Target, hydrogenase maturation factor HypA from Planctomycetota: MHELSIALSILDMAEEEAERRGGRIVAVHLKLGPLSGVVARALASAYEMAREGTPLDQAELVIEEVPIVAYCATCDVEHLPDAFDLRCPGCGAPTPTIRGGRELEIVALEIVS

Starting design, a 92-residue minibinder: QNYEVLEVRPIEPLKGGEYVLLVKVKANLQPEIEKFGGSGSRLTLEGLIIMLRRTESPRSKKTLKRILFNFLKENYGFSDKEAEEFVKEVAQ

Predicted complex (target, then binder):
Amino acid sequence: MHELSIALSILDMAEEEAERRGGRIVAVHLKLGPLSGVVARALASAYEMAREGTPLDQAELVIEEVPIVAYCATCDVEHLPDAFDLRCPGCGAPTPTIRGGRELEIVALEIVS
Amino acid sequence: QNYEVLEVRPIEPLKGGEYVLLVKVKANLQPEIEKFGGSGSRLTLEGLIIMLRRTESPRSKKTLKRILFNFLKENYGFSDKEAEEFVKEVAQ
């Protein structure tokens, strides 16, 4: 159910912005992290269902899946941990602070105007 | 209004004087996850009714009414008239 709610919110925002500009939506660009609680395929399916019969029936949902990003406070740098390495590659300190991977956000709209 | 426009630029001219505009935005959708309990993409009658009653956007209401209408016909064997009347009743 939350994927349908997310899809409705995407369509609502996209159409509102297109109306404000007197245009039509061609594409919606979304960033999705593995820690978001949303599976890309499930969201895509909900979006397809929700857009049917709307002015955005032909508007593509473009999902960019982005990685987990960890932060090392000792070195003040970010790194991409793999499943078995939760330490800073520079200093070896554990890196429990997550700076990326929770994304669920619209980042761009393509509008024909 | 739960988003911010960061940049607008043309990225492609089209015939007839139109352009494809890239509108960069900042729109976090995480709060939508918290609005409704329930499993992933699976639709339920209760879930659809709750969403329809809680949604304020006219556009989203129209879409939800259509989805509920089709759901009733496909899963409960409703006729068009039965589904229409049910949707009207639960949407008040």

All structures and binding effects here are computed rather than measured, and they could be mistaken.

The first mutant carries R42K, which in the prediction appears to be neutral. Binder R42 lies in a loop and only grazes target M1, as does the lysine that replaces it. The substitution keeps a long, positively charged side chain at the fringe of the interface. The starting design remains the current lead, on which each mutant is built.

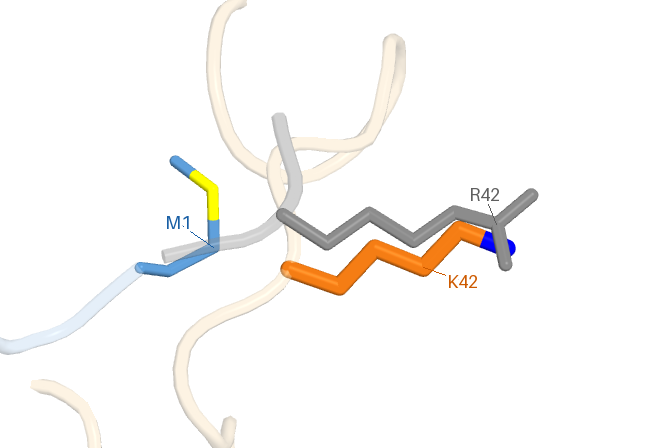
Binder substitution R42K near target M1, with the old side chain in gray, the new one in orange and the target in blue. Only one of the repeated predictions is pictured each time, with dashes for its possible hydrogen bonds; a bond that most other predictions lack is treated as absent in the text.

It seems that N28Y, placed in the current lead, is inconsequential for predicted binding. On the binder's second strand, N28 skims target L104 and E105, whereas the larger tyrosine rests against E105. Packing appears elsewhere, including binder P31 against target L104, but binder Q30 and E32 lose hydrogen bonds to the target. The gains and losses may cancel, and N28 stays.

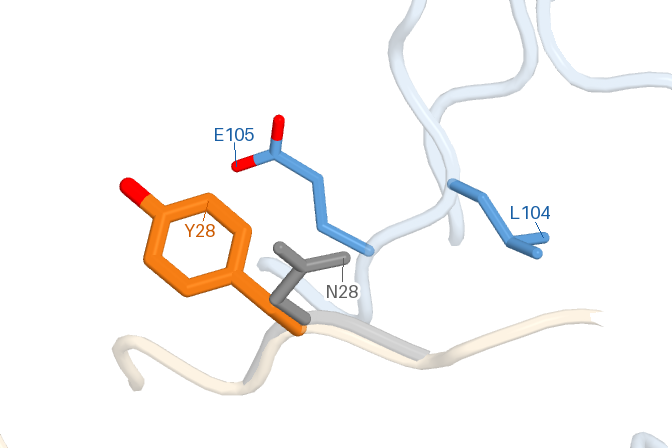
Binder substitution N28Y beside target L104 and E105.

With F36H, modelled binding holds steady. F36, in the binder's first helix, lies against target S5. The smaller, more polar histidine gives that up and only brushes target H2, while binder I33 picks up target I6. The phenyl ring's contact looks replaceable, but histidine offers no advantage and is not kept.

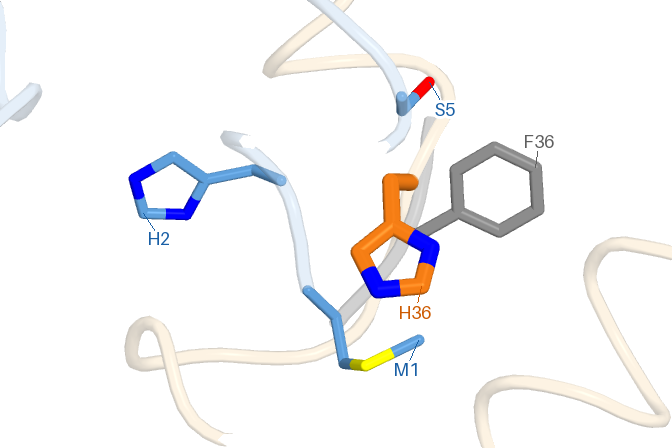
Binder substitution F36H with target M1, H2 and S5.

With I33V in place, the target is predicted to be engaged about as well as by the current lead. Binder I33, also in the first helix, meets the hydrophobic target residues V38 and L104. Valine, a carbon shorter, contacts target I6 instead, and binder F36 gains target H2. This looks like an even exchange of nonpolar packing, and the lead is unchanged.

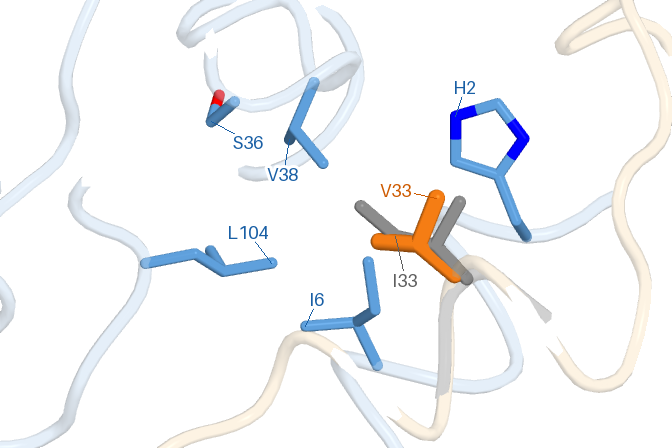
Binder substitution I33V among target H2, I6, S36, V38 and L104.

In the computed comparison, Y19F appears to make no difference. Position 19, on the binder's second strand, pairs its backbone with that of target S113 whichever ring it carries. That hydrogen bond has no need of the tyrosine hydroxyl, which probably explains the tolerance. Y19 is retained.

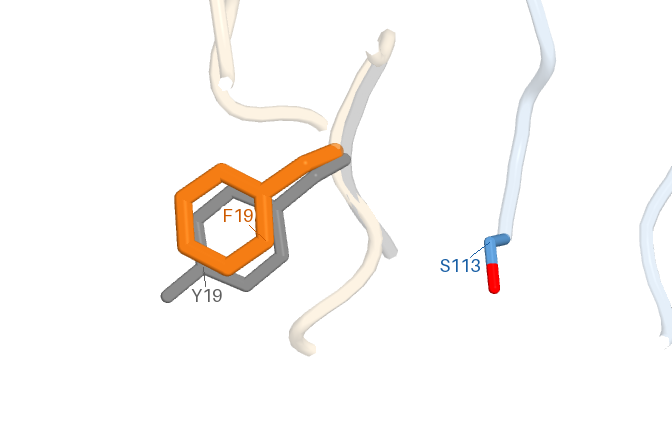
Binder substitution Y19F next to target S113.

I33S, introduced into the current lead, seems to matter little for predicted binding. The small, polar serine gives up isoleucine's packing against target V38 and L104 and makes only glancing contact with target H2, S5 and I6. Binder E32 also loses its hold on target S5, I6 and S9. The contacts do not explain why these losses are tolerated, and the substitution is set aside.

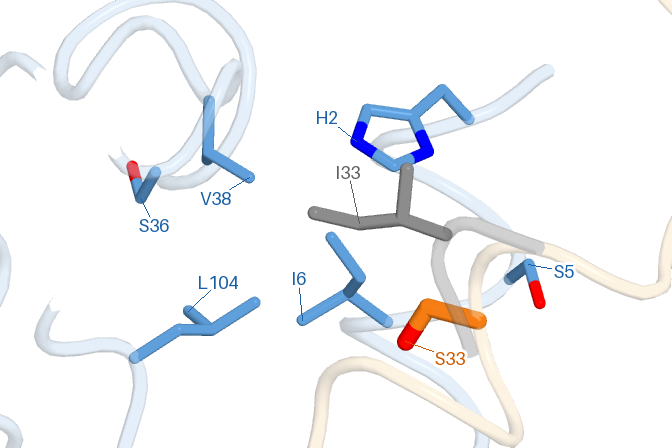
Binder substitution I33S among target H2, S5, I6, V38 and L104.

With L21M, expected binding stays level. On the binder's second strand, L21 pairs with the backbone of target I111 and leans on target S113. Methionine keeps the pairing but loses the S113 contact, while binder K26 comes against target E105. As at position 19, the backbone may matter more than the side chain. The lead keeps L21.

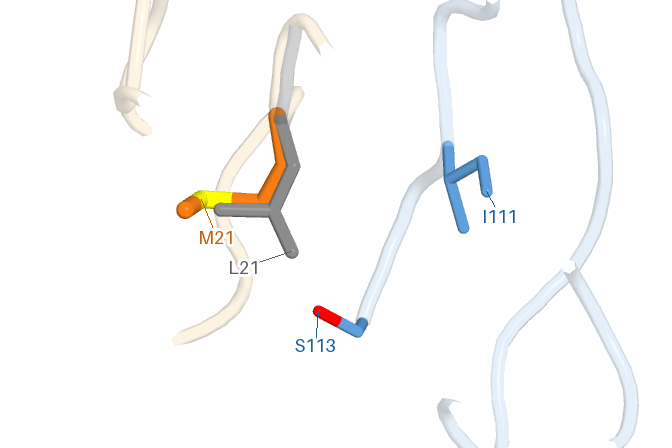
Binder substitution L21M with target I111 and S113.

With R66K in place, the modelled binder holds the target about as well as the current lead does. From the binder's third helix, R66 hydrogen-bonds to the backbone of target M49, A50 and E52 and lies along E52. Lysine, lacking arginine's broad guanidinium group, keeps only the bond to E52. The wider network is apparently dispensable, though R66 stays.

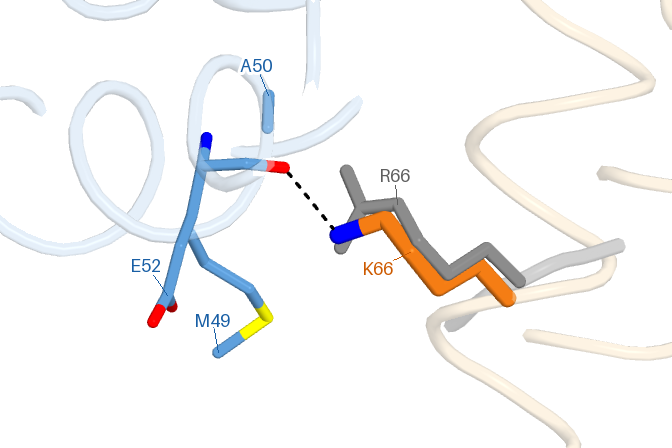
Binder substitution R66K facing target M49, A50 and E52.

By prediction, E18R and G47A together appear to be neutral. On the binder's second strand, reversing the charge at position 18 removes a salt bridge to target R24 and packing against target V112, leaving contact with target S113. In the second helix, alanine adds a methyl group against target M1, which glycine scarcely reached. Both effects could be small, or they could offset each other. Neither substitution is carried forward.

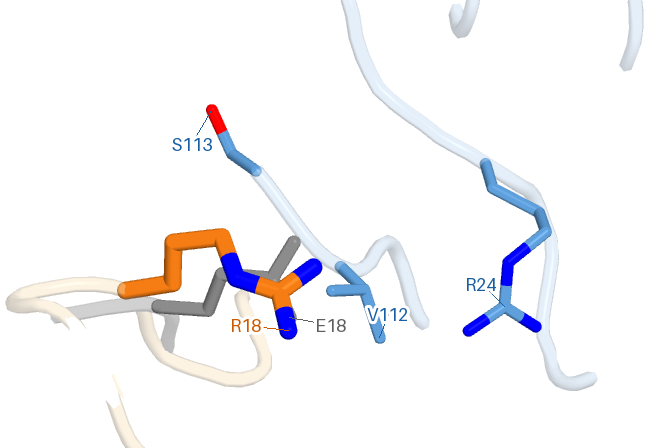
Binder substitution E18R near target R24, V112 and S113.

It seems that G47Y, made in the current lead, is inconsequential for computed binding. Where glycine hardly meets target M1, tyrosine presses against it and hydrogen-bonds to its backbone, but binder G40 loses its own backbone bond to M1. Position 47 evidently has room for a side chain, yet neither mutant that adds one shows a net benefit. G47 remains.

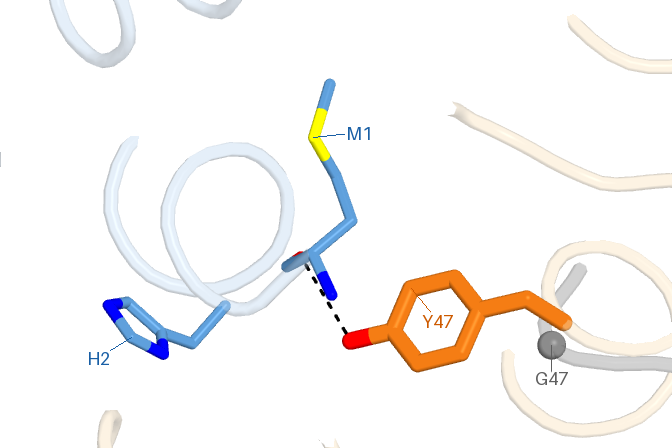
Binder substitution G47Y beside target M1 and H2.

With M51E, predicted binding weakens. M51 extends from the binder's second helix to nestle against target M1, L4 and S5. Glutamate forms a hydrogen bond to S5 but loses that packing, and binder E32 loses both its bond to target S5 and its contact with target I6. A charged carboxylate is costly to strip of water, so it probably suits this largely nonpolar patch poorly. The lead keeps M51.

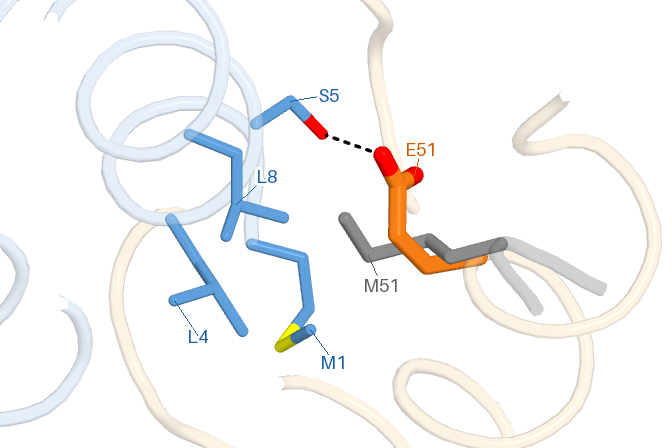
Binder substitution M51E with target M1, L4, S5 and L8.

With K24W in place, the target is predicted to be engaged less well than by the current lead. K24, on the binder's second strand, only skirts target V107 and A108, while tryptophan settles against A108. The added contact does not account for the decline. One possibility is that the bulky, rigid indole fits awkwardly beside the paired strands. The mutant is dropped.

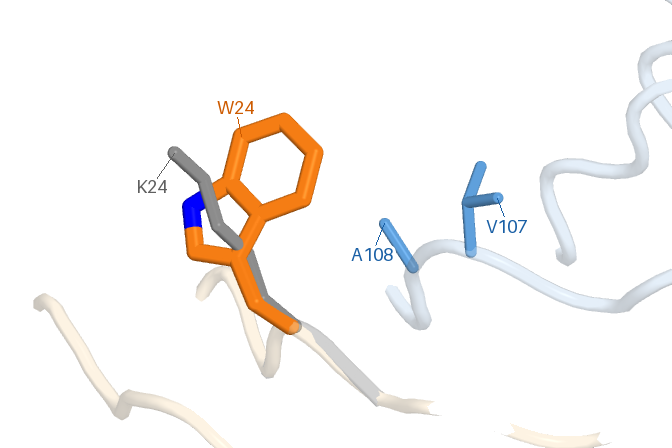
Binder substitution K24W alongside target V107 and A108.

In the prediction, S39L appears to boost binding. S39, at the end of the binder's first helix, has only marginal contact with target M1. Leucine packs against that methionine, and neighboring binder G40 gains a backbone hydrogen bond with target H2. A larger hydrophobic side chain plausibly helps seat the target's N-terminus against the binder loop. This mutant becomes the current lead.

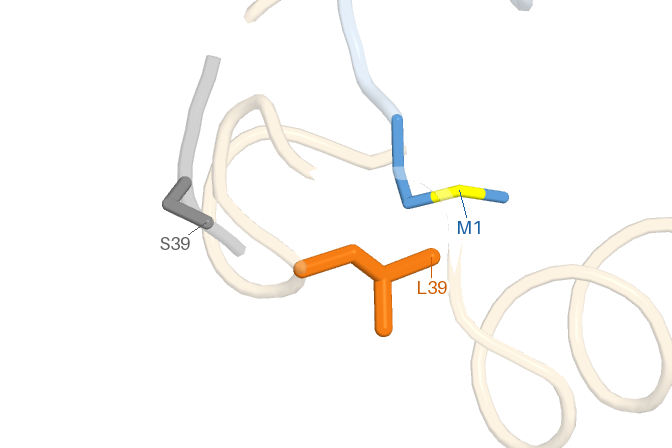
Binder substitution S39L at target M1, with the old binder superimposed on the new pose.

L43I, added to the current lead, seems to leave predicted binding where it is. This binder loop residue contacts target M1 and M49 as either leucine or isoleucine. The two match in size and are similarly hydrophobic, so the position of the branch seems unimportant here. L43 stays.

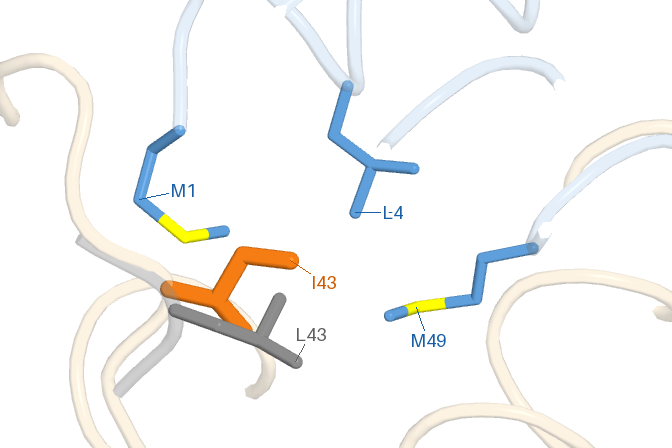
Binder substitution L43I among target M1, L4 and M49.

With F36Y and G37K, modelled binding improves. Both sit in the binder's first helix. Tyrosine lies against target S5 as phenylalanine did, and lysine makes no lasting target contact where glycine had grazed target H2, so the contacts leave the gain unexplained. Replacing a flexible glycine may steady the helix, or the hydroxyl may suit the polar surroundings, but neither substitution is tested alone. Both join S39L in the current lead.

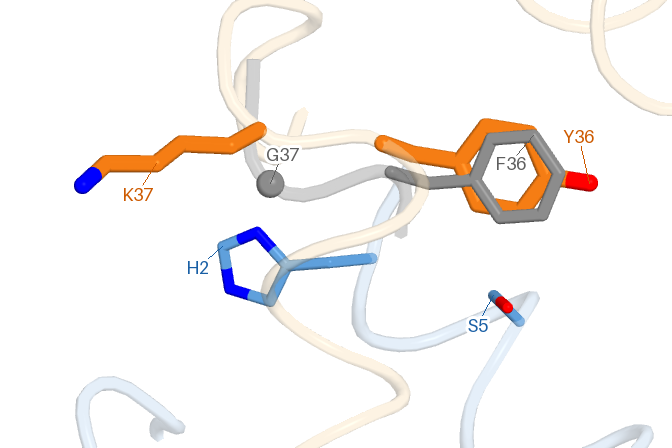
Binder substitutions F36Y and G37K near target H2 and S5.

With V23A in place, the target is expected to be held about as well as by the current lead. On the binder's second strand, alanine loses valine's packing against target R21 and I111 but preserves the backbone pairing with target L109. Meanwhile, target D12 trades a hydrogen bond from binder S60 for a salt bridge with binder R59. The intact pairing may be why the smaller side chain is tolerated. V23 is retained.

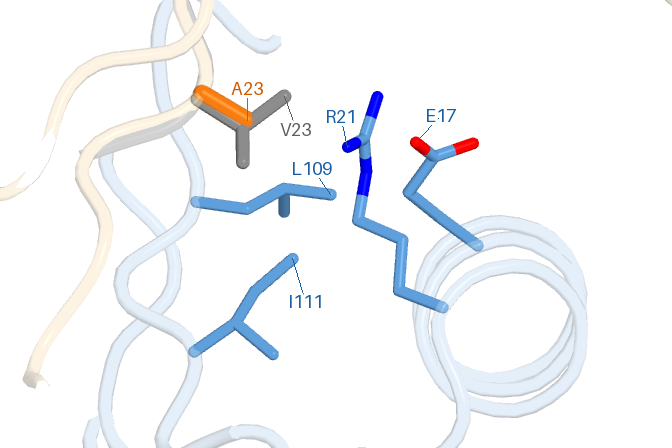
Binder substitution V23A with target E17, R21, L109 and I111.

As computed, I33Y appears to strengthen binding. Isoleucine contacts target V38 and L104, whereas tyrosine keeps V38, leaves L104 and extends to target H2 and G37. Binder Y36 now also rests on H2, and the binder G40 backbone gains a further hydrogen bond to it. Binder E32 loses a bond to target S9, and target D12 again switches from binder S60 to R59.

Since valine and serine were neutral at position 33 in the starting design, the benefit probably comes from the ring reaching surface that shorter side chains cannot cover, perhaps helped by the nearby substitutions already adopted. I33Y enters the current lead.

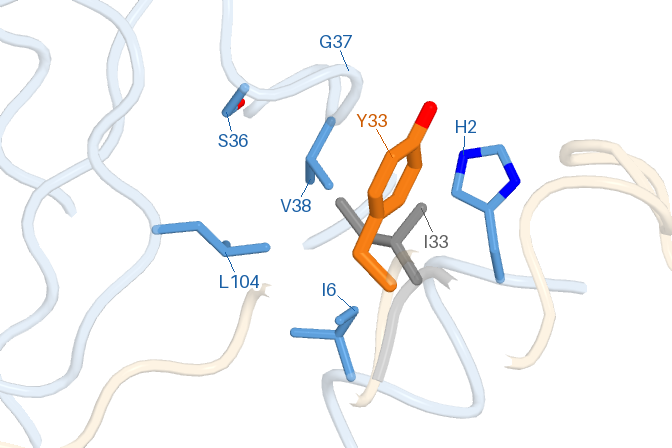
Binder substitution I33Y among target H2, I6, G37, V38 and L104.

It seems that K24M, placed in the current lead, has little bearing on predicted binding. Like lysine, methionine only skims target V107 and A108. Binder R42 gains a backbone bond with target M1, while binder V8 loses contact with target R21. Set beside K24W, this suggests that the earlier decline reflects tryptophan's bulk or shape more than the loss of charge. K24 stays.

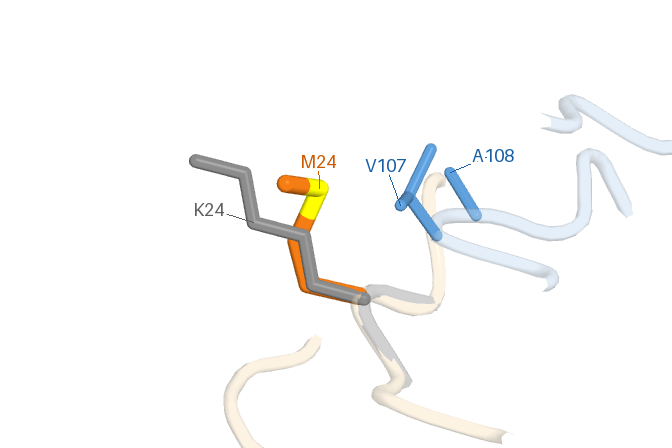
Binder substitution K24M alongside target V107 and A108.

With G40N, computed binding weakens. G40, in the loop after the binder's first helix, uses its backbone to hydrogen-bond with target M1 and H2. Asparagine keeps the link to M1 but loses H2, and binder S41 loses its hydrogen bond to target E3. Glycine's small size and conformational freedom probably let this loop follow the target's N-terminus closely. The substitution is not kept.

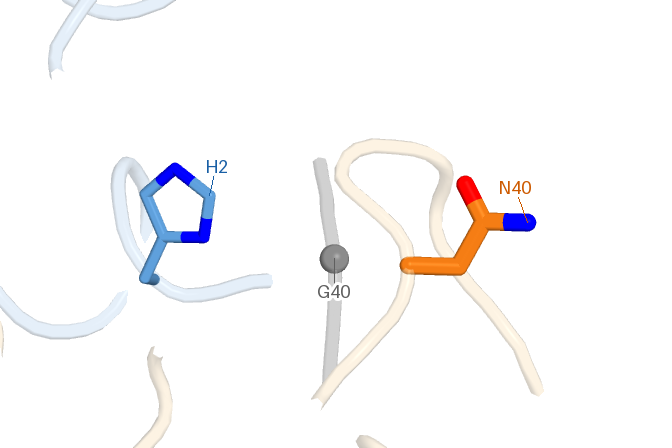
Binder substitution G40N next to target H2.

The best design of the series carries I33Y, F36Y, G37K and S39L. It ranks far above the starting design in predicted binding, and its interface is modelled with confidence.

Its sequence: QNYEVLEVRPIEPLKGGEYVLLVKVKANLQPEYEKYKGLGSRLTLEGLIIMLRRTESPRSKKTLKRILFNFLKENYGFSDKEAEEFVKEVAQ

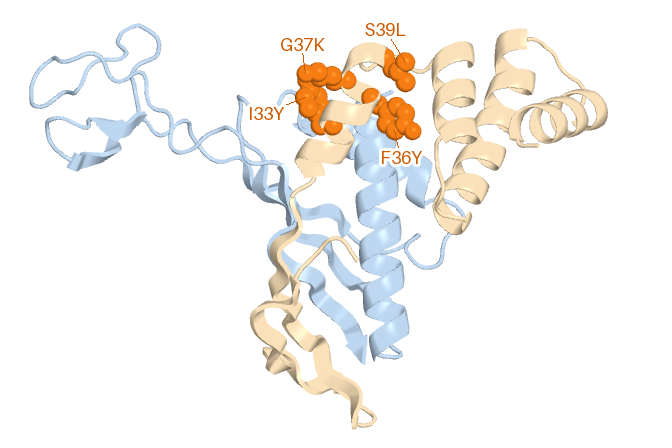
The whole final complex, with the target in pale blue, the binder in pale orange and the side chains that differ from the start as orange spheres.

Taken together, the predictions favor a binder that closely surrounds the N-terminus of HypA. Hydrophobic binder residues L39, L43, L48 and M51 gather around target M1, with M51 also covering target L4 and S5. A glycine at binder position 40 suits backbone bonding to target M1 and H2, while binder S41 bonds to target E3. Tyrosine is the favored residue among those tried at binder position 33, where it spans target H2, G37 and V38. Binder Y36 and K37 are favored as a pair, with their separate contributions unknown.

The modelled interface also runs along the binder's second strand, where positions 19, 21, 23, 25 and 27, followed by L29, pair through their backbones with the target stretch from S113 back to L104. Modest side-chain changes at 19, 21 and 23 are tolerated with that pairing intact. From the third helix, binder T63, L64 and I67 supply nonpolar surface for target L4, L8, M49 and A50. Binder R59 offers positive charge to target D12, E15 and E19, although none of these third-helix positions is varied. At binder position 66, either arginine or lysine serves.

The predictions argue against glutamate in place of the hydrophobic M51 of the binder, tryptophan at its position 24 and asparagine in place of its loop glycine at 40. Extra contact from tyrosine at binder position 28 or 47 brings no predicted gain. They favor added bulk at 33 and 39, where it packs around target H2 and M1 and preserves the backbone hydrogen bonds of the adjoining loop.